Interviewer: The target is a Rieske domain-containing protein from Bacteroidota, possibly a single domain of it: MLIKIANSPEEINFNGEGIALVTLAGKQICIIRNGDNYYACSATCPHASGDLAKGYIDVLGNIVCPVHQYKFNLKNGRHTGGEPYFLKTYQVQNQKDGIFLII

The starting binder is a nanobody, numbered sequentially along its chain: DVQLVESGGGLVQPGGSLRLSCAASESSFSSYRMAWYRQGPGEQRELVAVITSKGYTDYADSVKGRFTISRDNAKNMVYLLMSNLRPEDTAVYYCNRGYYRPWGQGTQVTVSS

Where do they meet?

Designer: Every structure and binding outcome here is a computer prediction, not a measurement. The target's site comprises strand residues Gly18, Arg33, Tyr56, Ile57, Asp58 and Lys71, and loop residues Asn15, Gly16, Glu17, Gly35, Asp36 and Val59. The binder's CDR1 lies against target Gly16, Glu17 and Ile57, CDR2 against Glu17, Tyr56, Asp58 and Val59, and CDR3 against Arg33 and Gly35. Framework Leu47 also rests on target Val59.

Interviewer: Explain what Thr52 to Arg, Ser53 to Arg and Asp58 to Thr, all in CDR2, do to binding.

Designer: They are predicted to impair it severely, so the starting design remains the running best. Thr52 packs against target Glu17 and Tyr56, Ser53 hydrogen-bonds to Glu17, and the binder's Asp58 to the backbone of target Val59. The variant has no reliable pose. Two long arginines may crowd this patch, but no substitution can be singled out.

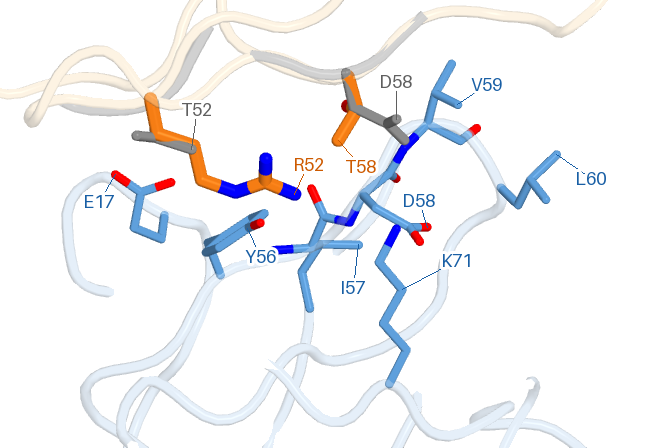
Asp58 to Thr and Thr52 to Arg, laid onto the earlier pose near target Glu17, Tyr56 and Val59, with old side chains gray, new ones orange and target residues blue. Each close-up shows one of several predicted models, with close polar atoms joined by dashes; the description keeps to bonds found in a majority of the models.

Interviewer: Does the Tyr99 to Trp variant bind less well than the running best?

Designer: No, it is predicted to bind better, and becomes the running best. In CDR3, tyrosine lies against target Arg33 and Gly35, while tryptophan covers Arg33 and Gly18. A broader ring plausibly suits the flat arginine group and the backbone that glycine leaves exposed.

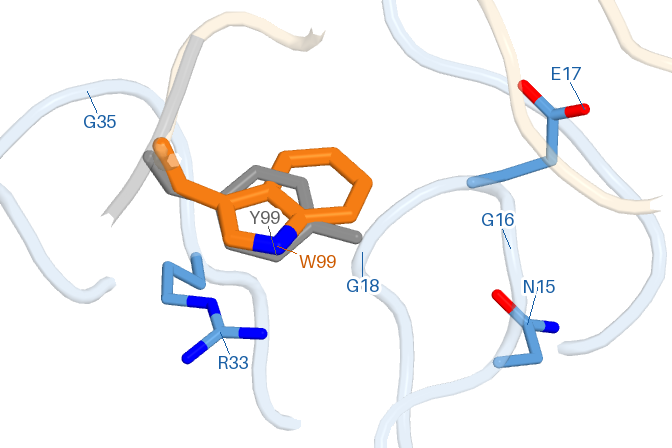
Tyr99 to Trp, with target Gly18, Arg33 and Gly35.

Interviewer: Is the variant with the binder's Arg33 to Phe a poorer binder?

Designer: Yes, a far poorer one in the prediction, and it is dropped. This CDR1 arginine pairs backbone to backbone with target Gly16, packs against Glu17 and hydrogen-bonds to the Ile57 backbone. Phenylalanine yields no dependable pose, perhaps because a rigid ring lacks arginine's reach and hydrogen-bond donors.

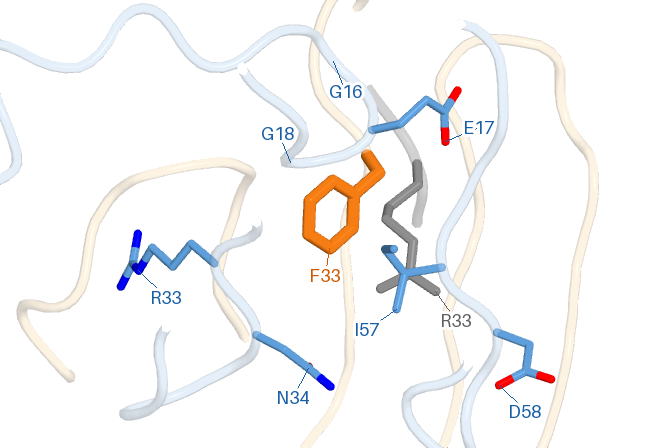
Binder Arg33 to Phe, with target Gly16, Glu17 and Ile57.

Interviewer: Does the nanobody bind better with Val50 to Tyr?

Designer: No, it is expected to bind much worse, so valine stays. This CDR2 residue makes a hydrophobic contact with target Val59, and with tyrosine the complex cannot be placed with confidence. The space is probably too tight for the ring.

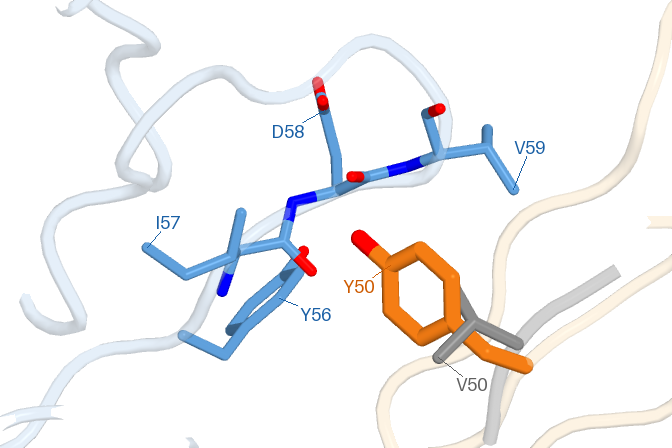
Val50 to Tyr, with target Tyr56, Ile57, Asp58 and Val59.

Interviewer: How would you characterise the impact of Ser31 to Ala, Tyr56 to Leu and Gly98 to Ser on the bound state?

Designer: The modelled bound state is strongly destabilised, and none is kept. Position 31 still grazes target Gly16, and leucine still meets target Tyr56. However, position 98 loses its light touch on target Gly35, the pose shifts, and a salt bridge from CDR3's Arg101 to target Asp36 breaks. Any of the three could contribute.

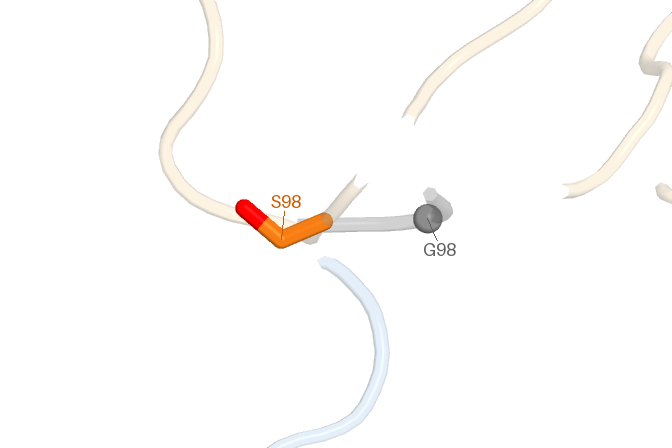
Gly98 to Ser, with no target residue close enough to be drawn.

Interviewer: Explain what Tyr32 to Phe, Tyr59 to Ser and Gly98 to Tyr do to binding.

Designer: They greatly impair predicted binding and are discarded. Position 32 still rests on target Gly16, and position 59 stays at the fringe of target Val59. Tyr98 packs against target Gly18, Arg33 and Asn34, hydrogen-bonding to the backbones of the last two, but the binder's Trp99 loses Gly18. The two rings may compete for one surface, though the effect isn't isolated.

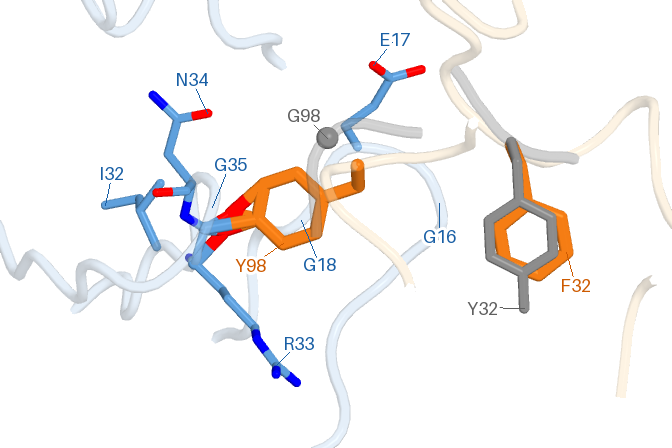
Gly98 to Tyr and Tyr32 to Phe, with target Gly16, Gly18, Arg33 and Asn34.

Interviewer: Does the Trp99 to Glu variant bind less well than the running best?

Designer: Yes, less well by prediction, so tryptophan stays. Packing on target Gly18 and Arg33 gives way to a glancing contact with Gly35, and the binder's Arg101 loses its bridge to target Asp36. Aromatic surface seems to serve better here than a charge opposite to the target arginine's.

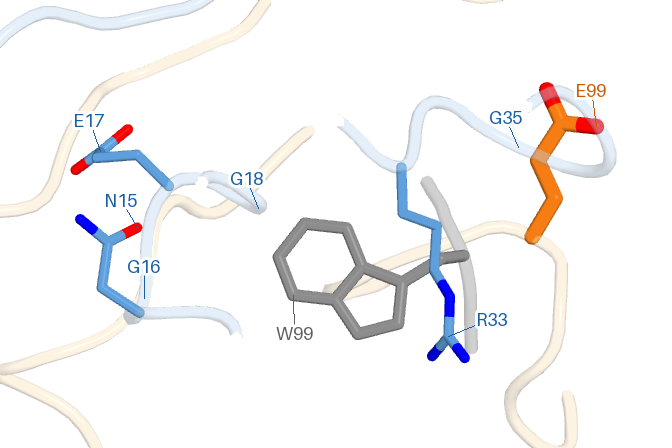
Trp99 to Glu, with target Gly18, Arg33 and Gly35.

Interviewer: Is the variant with Ser31 to Gly, Tyr32 to Leu and Tyr59 to Arg a poorer binder?

Designer: Yes, it is computed to be poorer, and is set aside. Positions 31 and 59 remain marginal. Leu32 only brushes target Gly16, where tyrosine packs, and the binder's Arg33 stops packing on target Ile57. Losing a flat ring over glycine may matter, but all three change together.

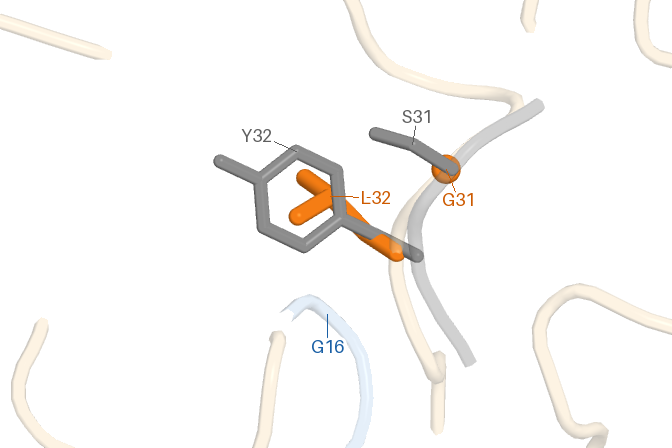
Tyr32 to Leu and Ser31 to Gly, with target Gly16.

Interviewer: Does the nanobody bind better with its Tyr56 to Ile?

Designer: Yes, predicted binding is better, and this becomes the running best, with Trp99 retained. Both side chains pack against the target's Tyr56, so the contacts don't explain the gain. A compact, branched hydrophobe may fit that ring more neatly. The earlier leucine came with other substitutions, so it offers no clean comparison.

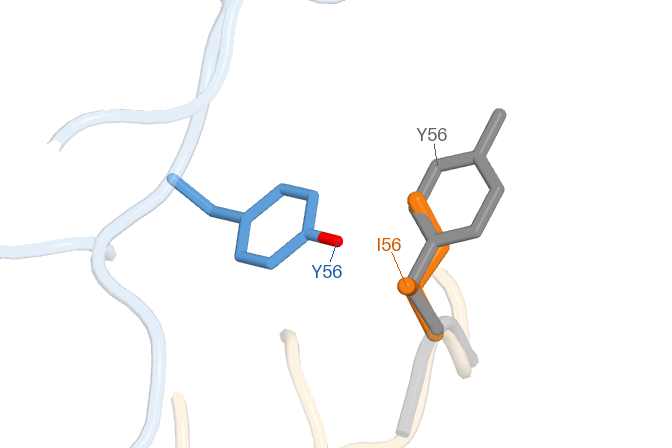
Binder Tyr56 to Ile, with target Tyr56.

Interviewer: How would you characterise the impact of the binder's Asp58 to Gly?

Designer: The predicted bound state is greatly destabilised, so aspartate stays. Although it sits near the like charge of target Asp58, it packs against that residue and Val59 and hydrogen-bonds to the Val59 backbone. Glycine keeps only a faint contact with Val59. Those interactions apparently outweigh any repulsion.

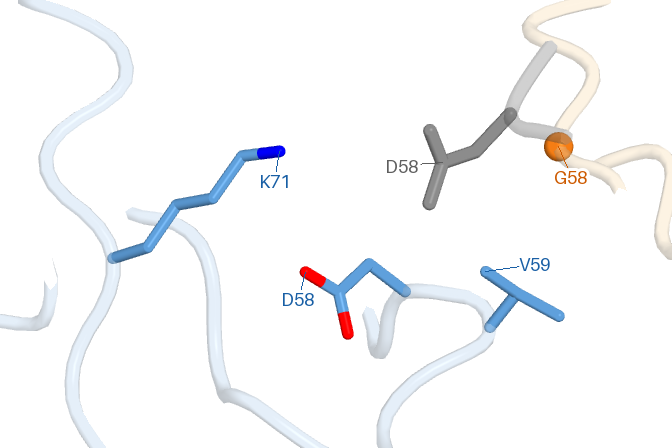
Binder Asp58 to Gly, with target Asp58, Val59 and Lys71.

Interviewer: Explain what Ser31 to His, Ser53 to Gly and Asp58 to Asn do to binding.

Designer: They are expected to impair it badly, and the running best stands. Ser31 hardly reaches target Gly16, but Ser53 and Asp58 hydrogen-bond to target Glu17 and Val59 respectively. No convincing pose emerges for the variant. Losing the serine hydroxyl could hurt, and asparagine cannot be judged separately.

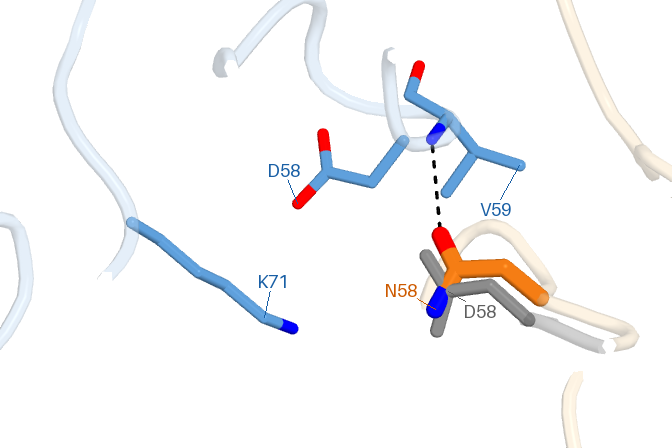
Binder Asp58 to Asn, with target Asp58, Val59 and Lys71.

Interviewer: Does the variant with Arg33 to Gln, Ser53 to Thr and Arg101 to Glu bind less well?

Designer: Yes, far less well in the prediction, and it is not carried forward. The original residues engage target Gly16, Glu17, Ile57 and Asp36, and the variant has no trustworthy pose. Disturbing several polar contacts at once may be too much, but the blame can't be divided.

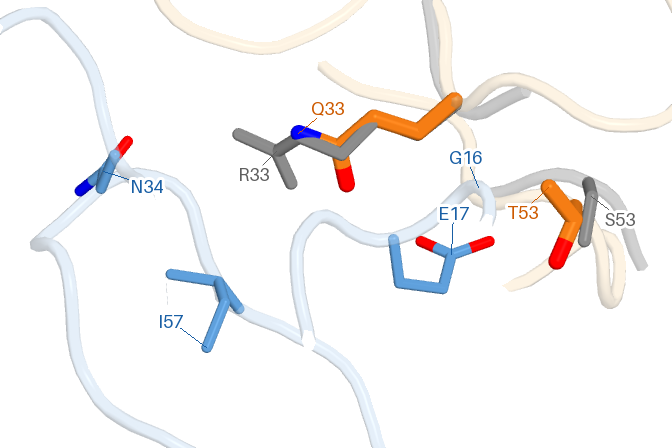
Binder Arg33 to Gln and Ser53 to Thr, laid onto the earlier pose near target Gly16, Glu17 and Ile57.

Interviewer: Is the Gly98 to Phe variant a poorer binder than the running best?

Designer: Yes, it is modelled as much poorer, and the running best is unchanged. In that design, Gly98 forms a backbone hydrogen bond with target Gly35. Phenylalanine gives this up and packs against target Gly18, Arg33 and Asn34. In this setting, the new packing apparently fails to compensate.

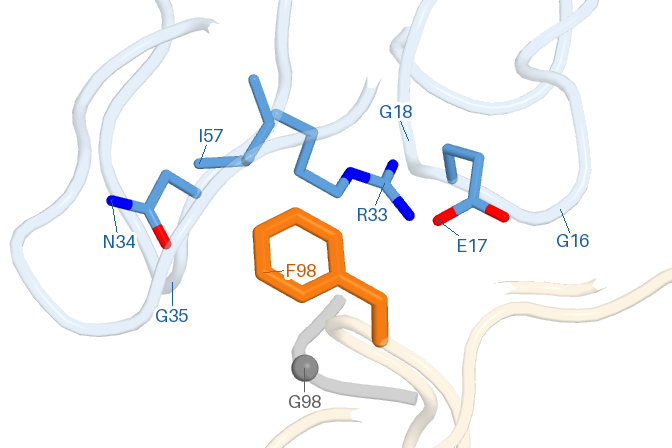
Gly98 to Phe, with the old binder laid onto the new pose, near target Gly18, Arg33, Asn34 and Gly35.

Interviewer: Does the nanobody bind better with Ser31 to Arg, Gly98 to Phe and Arg101 to Glu together?

Designer: Yes, it is predicted to bind better, and all three join the running best. Arg31 only skims target Gly16. Phe98 gives up the Gly35 hydrogen bond and now lies on target Glu17 and Gly18, while Glu101 loses the Asp36 bridge and has no lasting contact. The binder's Trp99 leaves target Gly18 and Arg33, and its Tyr100 takes over on Arg33. Since Phe98 alone does badly, the gain seems to depend on the combination, perhaps through this repacking of CDR3.

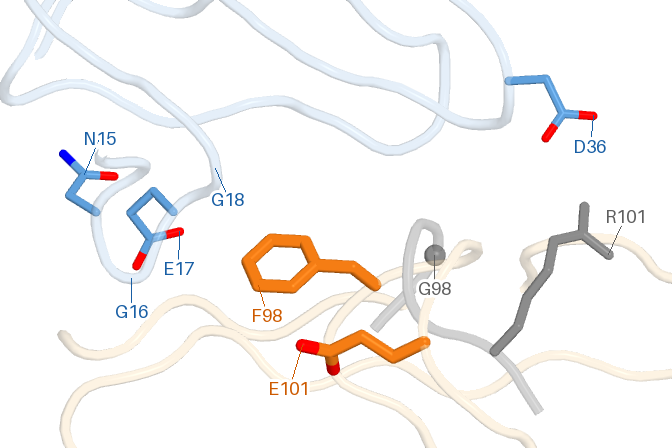
Gly98 to Phe and Arg101 to Glu, with target Glu17, Gly18 and Asp36.

Interviewer: How would you characterise the impact of Ile56 to Trp?

Designer: The computed bound state is heavily destabilised, so isoleucine stays. It packs against target Tyr56, whereas tryptophan leaves the pose unresolved. With isoleucine also beating tyrosine, bulk looks unwelcome here.

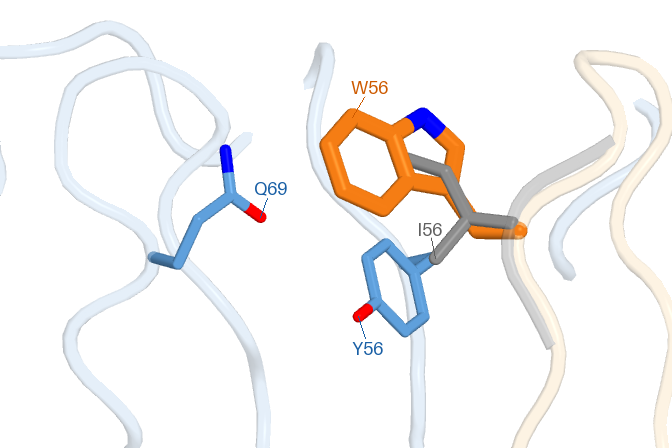
Ile56 to Trp, with target Tyr56 and Gln69.

Interviewer: Explain what Thr52 to Phe does to binding.

Designer: It sharply impairs predicted binding, and threonine is kept. Thr52 fits against target Glu17 and Tyr56, while phenylalanine gives no credible pose. The ring probably overfills that space, as the earlier arginine may have.

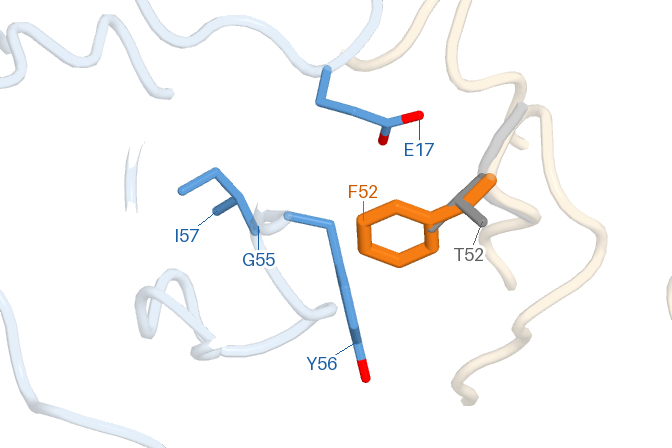
Thr52 to Phe, laid onto the earlier pose near target Glu17 and Tyr56.

Interviewer: Which design is best overall?

Designer: The one carrying Ser31 to Arg, Tyr56 to Ile, Gly98 to Phe, Tyr99 to Trp and Arg101 to Glu. It has a confidently modelled interface and is predicted to bind far better than the start. Its sequence is: DVQLVESGGGLVQPGGSLRLSCAASESSFSRYRMAWYRQGPGEQRELVAVITSKGITDYADSVKGRFTISRDNAKNMVYLLMSNLRPEDTAVYYCNRFWYEPWGQGTQVTVSS

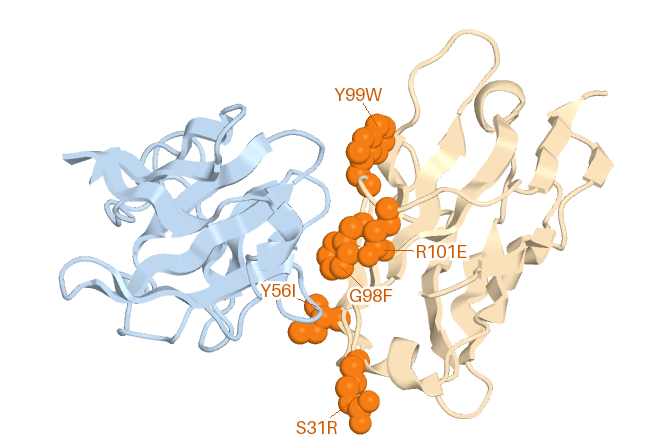
The whole final complex, with the target pale blue, the binder pale orange and side chains that differ from the start as orange spheres.

Interviewer: What does this target want from a binder?

Designer: Around target Gly16 and Glu17, the predictions favor keeping the binder's aromatic Tyr32, long, polar Arg33 and small, hydrogen-bonding Ser53. Along target Tyr56 to Val59, they favor Leu47, compact Val50, Thr52 and Ile56, and Asp58 with its hydrogen bond to the target backbone. In CDR3 they favor aromatics: Phe98 on target Glu17 and Gly18, Trp99 on Gly35 and Tyr100 on Arg33, with Phe98 succeeding only alongside Arg31 and Glu101.

They disfavor large rings at binder positions 33, 50, 52 and 56, glycine at 58 and glutamate at 99. They also caution against judging by contacts alone, since new packing can accompany a worse design and a lost salt bridge a better one.